Editing a nanobody against the sulfur carrier protein ThiS

The target is bacterial ThiS: MIRVVINGEEQSLERPLTVAEYVASLPVNRRWVAVARNGEVVPRHRWHEILIEEGDVVEVVRMVGGGAPRDGTMVVESRGPDQPTGGERV

The starting nanobody is: QVQLQESGGGLVQPGGSLRLSCAASGSTSGIYIMGWYRQDPGKGRELVALILGSGRALYAGSVKGRFTISRDNAKNTVYLEMSSLKPEDTAVYYCNAQASLPGGPDEEFWGQGTQVTVSS

Structure prediction before any mutation:
């Protein structure tokens, strides 16, 4: 069991997790988040190698369109055709 | 709509300092993150620093300890104080803002960029 602070809130994890494992447990699209550990952004390509450990302060930040990694190609299909948007509400 | 106006770029010697500013205007009440990205010639944009609505600052490892991001909420302005500059910090620096919309998707806004050149 480790004690961590995530987005300003103290939490307990059963064991150290990689950033990738932790993000996978969240209801977020991993292409749209940035993660920082102890004030340092963890690049997406290092998510599988960087552990969240005892005493870490972690920020998981929802980013639009270009989160942590910049790729020259966005996943345009992530919004899909005919998405429920404000245009259909009355 | 959010408009972002960067300023403060320029030419500086290695080891020098520079301060970038990014003023946000327009529909700014939904902004929850502002930050700085940079783009080297021939590469994609790289995150440099973010400042969260809480005031917490996050940095890329390559700049942590040398750069400081701060925010003046009264002016809707974010600053990037860059010190101990290196030639590898040479890039176009872009301000970025993320805004939350009630019941809709979040939006992202970019400035036009400001050139920082670190060379003798």
């Amino acid at each position: 069991m480790i004690r961590v602070v995530i987005n300003g809130e103290e939490q307990s994890l059963e064991r150290p997790l990689t950033v990738a494992e932790y993000v996978a447990s969240l209801p977020v699209n991993r292409r749209w988040v940035a993660v920082a550990r102890n004030g340092e952004v963890v690049p997406r390509h290092r998510w599988h190698e960087i552990l969240i450990e005892e005493g870490d302060v972690v920020e998981v930040v929802r980013m639009v369109g270009g989160g942590a990694p910049r790729d020259g190609t966005m996943v345009v299909e992530s919004r899909g055709p005919d998405q429920p948007t404000g245009g259909e509400r009355v | 709509q959010v408009q972002l106006q960067e300023s403060g770029g320029g030419l500086v010697q290695p080891g020098g300092s520079l301060r970038l500013s990014c003023a946000a205007s327009g529909s700014t009440s939904g902004i929850y993150i502002m930050g700085w990205y940079r783009q080297d010639p021939g590469k994609g944009r790289e995150l440099v620093a973010l400042i969260l609505g809480s005031g917490r600052a996050l940095y890329a490892g390559s700049v942590k300890g040398r750069f400081t991001i701060s925010r003046d909420n009264a002016k809707n302005t974010v600053y990037l104080e860059m010190s101990s500059l290196k030639p590898e910090d040479t890039a176009v620096y872009y301000c970025n803002a993320q805004a939350s919309l009630p019941g809709g998707p979040d939006e992202e806004f970019w400035g036009q960029g400001t050139q920082v050149t670190v060379s003798s």

The nanobody's CDR2 loop lies against target residues Ala36, Gly39, Val41, Glu59 and Val61, while CDR3 meets Met63 and Val64. This site is largely hydrophobic, with an acidic spot at Glu59. All edits are to the binder, and numbering is sequential along each chain, not by an antibody scheme. However believable they look, the structures and binding effects here are computed, not measured.

Problem: What do Leu58Tyr in CDR2 and Gln98Met in CDR3 do?

Solution: They are predicted to weaken binding greatly, leaving no reliable pose. Leu58 packed against target Ala36 and Glu59, where a ring may be too bulky. Gln98 hydrogen-bonded to the target's Val64 backbone, which methionine's side chain cannot do.

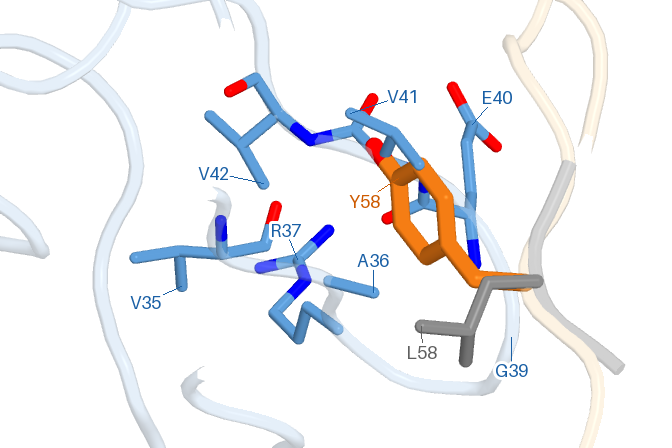
Leu58Tyr overlaid on the earlier pose near target Ala36, Gly39 and Val41, with the old side chain gray, the new one orange and the target blue. Dashes in these pictures mark polar contacts in a single prediction; the description keeps to bonds found in a majority of the models.

Problem: What about Ala57Gly in CDR2 with Glu108Leu in CDR3?

Solution: Predicted binding strengthens greatly, making this the best design so far. The pose shifts, but position 57 still only grazes target Gly39, and position 108 still rests on target Val64. Leucine plausibly suits that greasy neighbor better than a charged glutamate, though glycine's flexibility may also contribute.

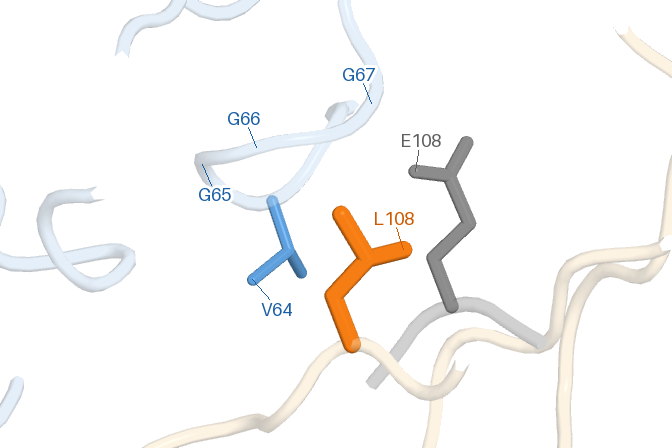
Glu108Leu beside target Val64, Gly65, Gly66 and Gly67.

Problem: How does that design respond to Gly57Ala, Leu58Phe, Pro105Ser and Glu107Ala?

Solution: The set is predicted to weaken binding sharply, and the model finds no convincing placement. Of the replaced residues, only Leu58 was firmly in contact, so a ring crowding target Ala36 is a reasonable suspect.

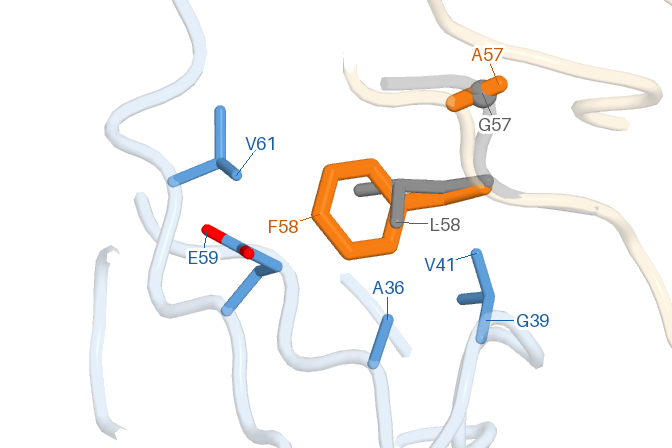
Leu58Phe and Gly57Ala overlaid on the earlier pose near target Ala36, Gly39 and Glu59.

Problem: What follows from Tyr32Gln in CDR1, together with Arg56Ile, Tyr59Asn and Pro105Val?

Solution: Binding is predicted to weaken. Isoleucine still touches target Glu59 but cannot keep Arg56's salt bridge, while Asn59 retains the backbone hydrogen bonds to target Gly39 and Val41. As the pose shifts, binder Lys64 gains a salt bridge to target Glu40, but binder Ile33, Leu52 and Lys64 lose packing. These losses may outweigh the gain.

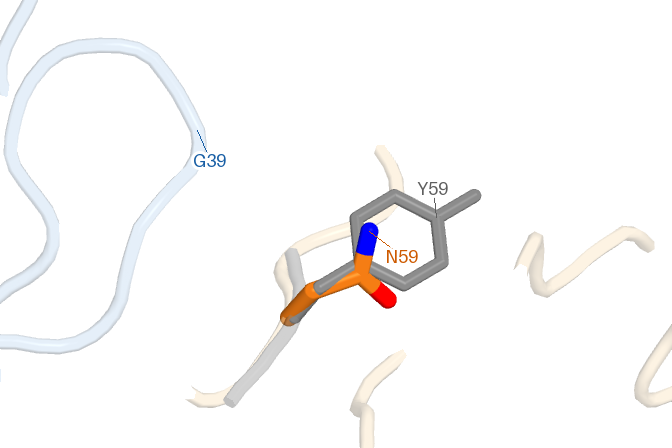
Tyr59Asn beside target Gly39.

Problem: What happens with Leu58Met, Asn96Ile, Gln98Leu and Asp106Leu?

Solution: Predicted binding falls steeply, with no trustworthy pose. Leu98 cannot supply glutamine's hydrogen bond to target Val64, and Met58 changes the shape presented to target Ala36. Either could matter, since Asn96 and Asp106 had little or no contact.

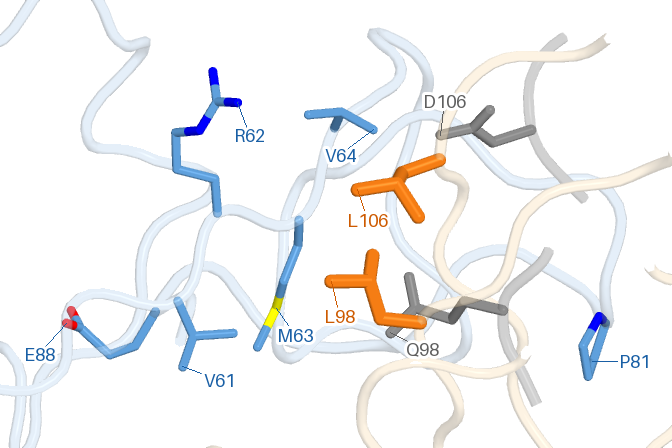
Asp106Leu and Gln98Leu near target Arg62, Met63 and Val64.

Problem: How do Tyr32Ser, Arg56Lys, Leu58Asp and Pro105Asp fare?

Solution: They are predicted to weaken binding greatly, and no dependable pose emerges. Lysine preserves the charge at position 56, but Asp58 would put an acid where leucine lay against target Glu59, inviting repulsion.

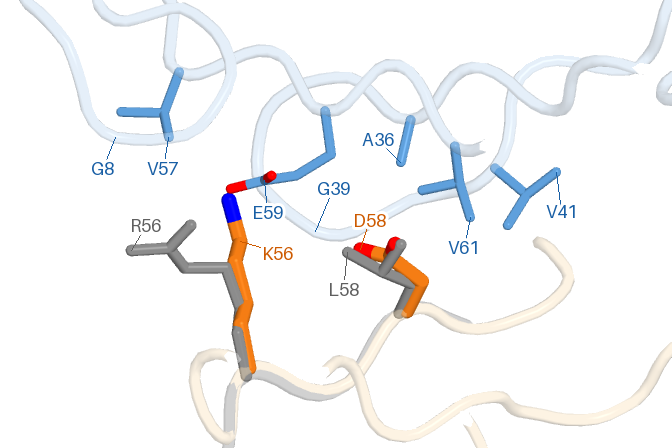
Leu58Asp and Arg56Lys overlaid on the earlier pose near target Ala36, Val57 and Glu59.

Problem: What is the effect of Tyr59Leu with Glu107Arg?

Solution: Weaker binding is predicted. Leu59 keeps the backbone bonds to target Gly39 and Val41, and position 107 still just brushes target Val64. The pose shifts and binder Lys64 stops packing against target Gly39, but the contacts offer little explanation.

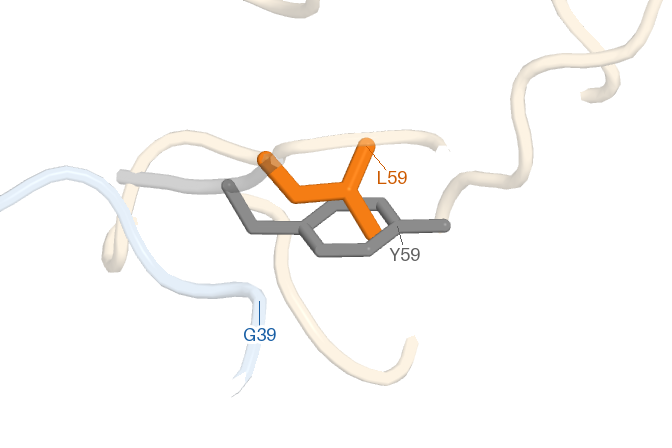
Tyr59Leu beside target Gly39.

Problem: And Arg56Tyr with Leu58Asp, both in CDR2?

Solution: The pair is predicted to weaken binding severely, leaving the pose uncertain. It removes the positive partner of target Glu59 and adds a negative charge nearby, a likely electrostatic mismatch.

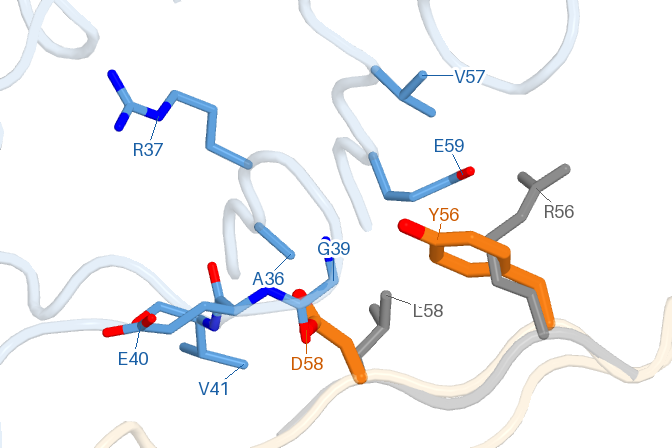
Arg56Tyr and Leu58Asp overlaid on the earlier pose near target Ala36, Val57 and Glu59.

Problem: What comes of Tyr59Trp plus the CDR3 edits Gly104Asn, Pro105Arg and Glu107Ala?

Solution: They are predicted to strengthen binding, and this becomes the best design so far. Trp59 keeps its backbone bonds and lays its larger ring against target Asn38, Gly39 and Glu40. Positions 104, 105 and 107, previously almost idle, now engage: Asn104 hydrogen-bonds to target Arg79, Arg105 packs against target Val76 and bonds to Arg79 through its backbone, and Ala107 meets target Met74.

In the shifted pose, binder Leu101 also reaches target Val76, and binder Asp106 pairs its backbone with target Glu77. Binder Lys64 trades its earlier contacts for a salt bridge to target Glu40. The broader CDR3 interface probably helps, but no single edit can take the credit.

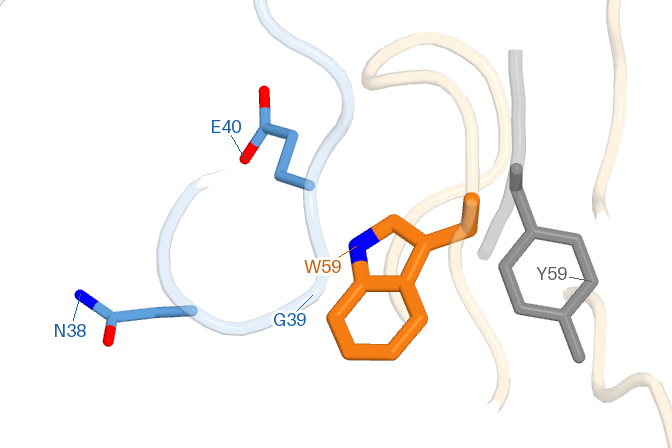
Tyr59Trp beside target Asn38, Gly39 and Glu40.

Problem: Starting from there, what do Arg105Tyr and Asp106Asn do?

Solution: Predicted binding weakens greatly, and no pose is reliable. Asp106 had come to form salt bridges with target Arg62 and Arg79. Asparagine has a similar shape but no charge, which could explain the loss, although position 105 changes too.

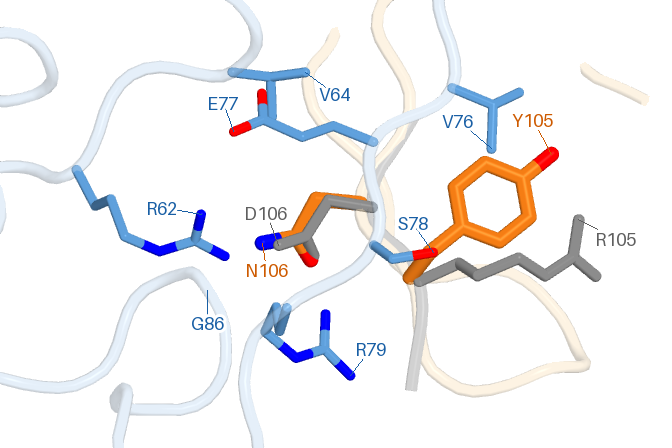
Asp106Asn and Arg105Tyr overlaid on the earlier pose near target Arg62, Val76 and Arg79.

Problem: How does Leu58Ser with Arg105Lys turn out?

Solution: It is predicted to weaken binding sharply, with no settled placement. Lysine is a mild substitute for arginine, whereas small, polar serine would give up much of leucine's packing against target Ala36, Gly39 and Glu59.

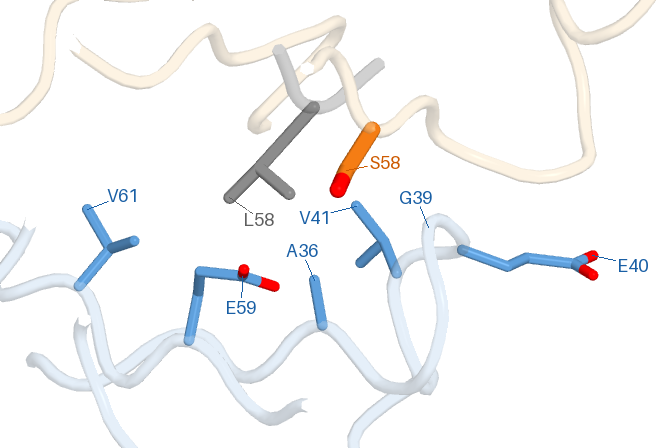
Leu58Ser near target Ala36, Gly39 and Glu59.

Problem: What about Tyr32Trp, Leu58Gln, Leu108Val and Phe109Ile?

Solution: A large drop in binding is predicted, and the pose is unresolved. All the replaced residues packed against the target: Tyr32 at Gly86 and Gly87, Leu58 around Ala36, Leu108 at Val64 and Phe109 at Met74. The blame cannot be separated.

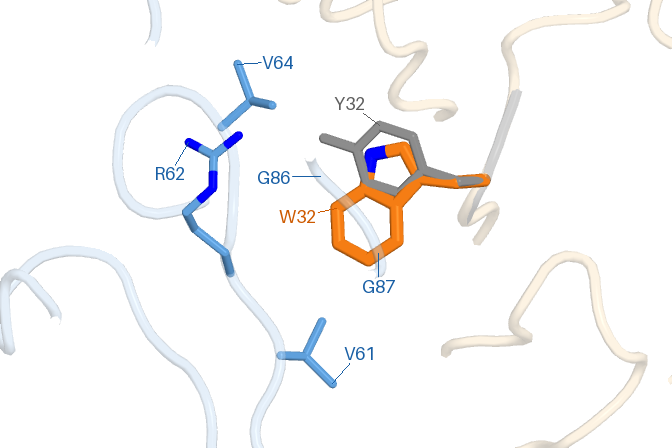
Tyr32Trp overlaid on the earlier pose near target Arg62, Gly86 and Gly87.

Problem: What results from Leu58Asp, Arg105Leu, Ala107Gly and Leu108Ile?

Solution: These are predicted to weaken binding greatly, without a credible pose. Asp58 again brings an acid toward target Glu59, and Gly107 lacks the methyl group that met target Met74. Isoleucine's branching might also disturb the backbone pairing of position 108 with target Val75.

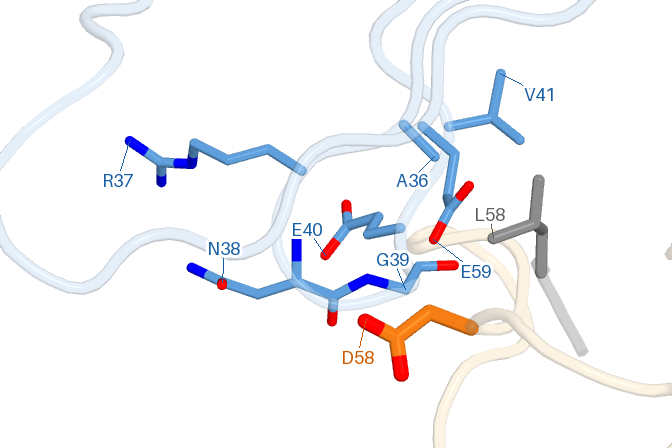
Leu58Asp overlaid on the earlier pose near target Ala36, Gly39 and Glu59.

Problem: How do Tyr32Phe, Asp106Pro, Ala107Leu and Leu108Tyr affect things?

Solution: Predicted binding is much weaker. The nanobody adopts a different pose, with positions 32, 106 and 107 losing steady contact. Tyr108 still touches target Val64 but no longer pairs with Val75. Proline has neither aspartate's charge nor a backbone NH, so it may undo the CDR3 arrangement.

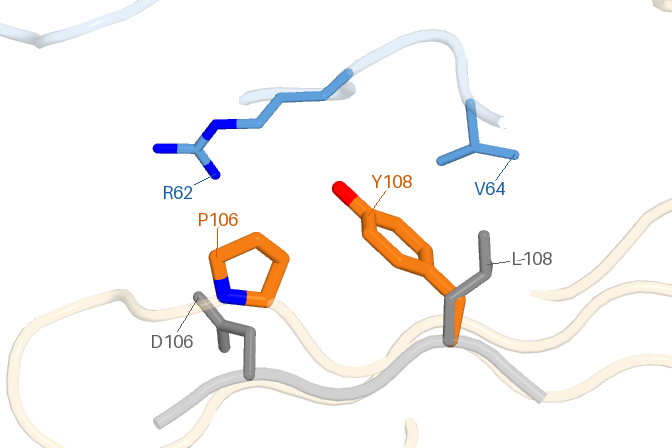
Leu108Tyr and Asp106Pro near target Arg62 and Val64, with the old binder overlaid on the new pose.

Problem: What do Arg56Lys and the CDR3 edit Leu101Tyr do?

Solution: They are predicted to weaken binding greatly. In a different pose, Lys56 bonds to the target's Gly39 backbone instead of bridging to Glu59, and Tyr101 sits on target Leu26 instead of Val76. Retaining charge and hydrophobic bulk does not preserve the fit here.

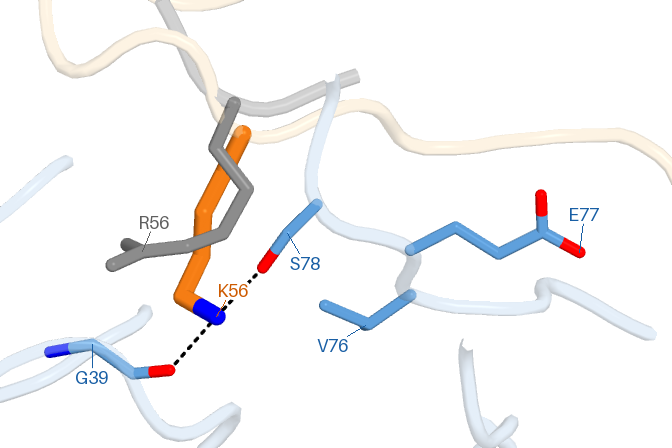
Arg56Lys with target Gly39, Val76, Glu77 and Ser78, the old binder overlaid on the new pose.

Problem: What happens when Ile33Leu in CDR1 accompanies Arg105Tyr?

Solution: Binding is predicted to strengthen, giving a new best design so far. The pose shifts, and Leu33 keeps target Val61 while also reaching Met63. Tyr105 loses the backbone bond to target Arg79 but covers Val76 and Ser78. Since tyrosine is tolerated here, Asp106Asn looks the likelier cause of the earlier loss, though Leu33 could be compensating.

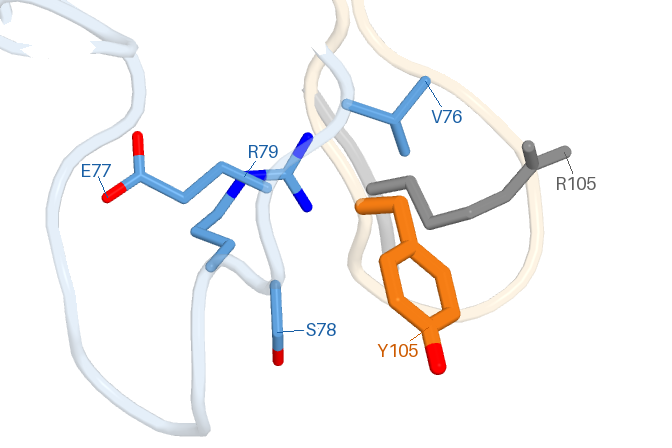
Arg105Tyr beside target Val76, Glu77, Ser78 and Arg79.

Problem: How does this design take Gly57Ala, Leu58Ile, Leu101Ile and Asp106Thr?

Solution: The edits are predicted to weaken binding greatly. Ile58 still packs, exchanging target Gly39 for Val41, but Ile101 leaves target Val76, and Thr106 loses the salt bridges and backbone pairing. Binder Leu33 and Leu47 also lose their packing as the pose shifts, suggesting that the disruption spreads.

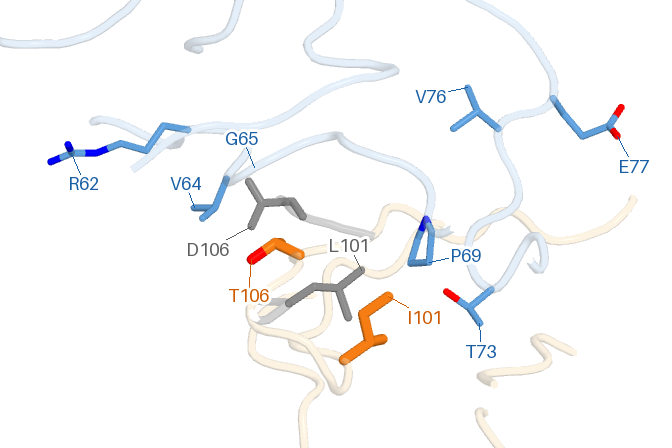
Asp106Thr and Leu101Ile near target Arg62, Val64, Val76 and Glu77.

The best design overall carries Ile33Leu, Ala57Gly, Tyr59Trp, Gly104Asn, Pro105Tyr, Glu107Ala and Glu108Leu. It has a confidently modelled interface and is predicted to bind far more strongly than the start.

Its sequence is: QVQLQESGGGLVQPGGSLRLSCAASGSTSGIYLMGWYRQDPGKGRELVALILGSGRGLWAGSVKGRFTISRDNAKNTVYLEMSSLKPEDTAVYYCNAQASLPGNYDALFWGQGTQVTVSS

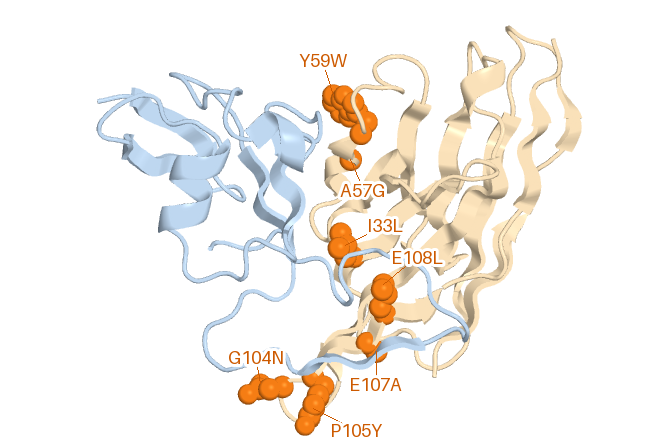
The final complex, with the target pale blue, the binder pale orange and side chains that differ from the start as orange spheres.

The predictions favor a binder that combines hydrophobic packing, backbone pairing and well-placed charges. In CDR2, they favor Arg56 opposite target Glu59, Leu58 over target Ala36, and tryptophan at 59, whose backbone bonds to target Gly39 and Val41. Binder Leu33 covers target Val61 and Met63.

In CDR3, they favor Gln98 bonding to the target backbone at Arg62 and Val64, Asn104 pairing with target Arg79, and a negative Asp106 between target Arg62 and Arg79. Nonpolar surface suits the rest: binder Leu101 and Tyr105 on target Val76, Leu108 on Val64, and Phe109 on Met74.

The predictions argue against replacing Leu58, Arg56 or Gln98, neutralizing Asp106, or putting an acid near target Glu59. Every design that changes Leu58 is predicted to bind far more weakly. Because edits always come in groups, each of these preferences remains an inference.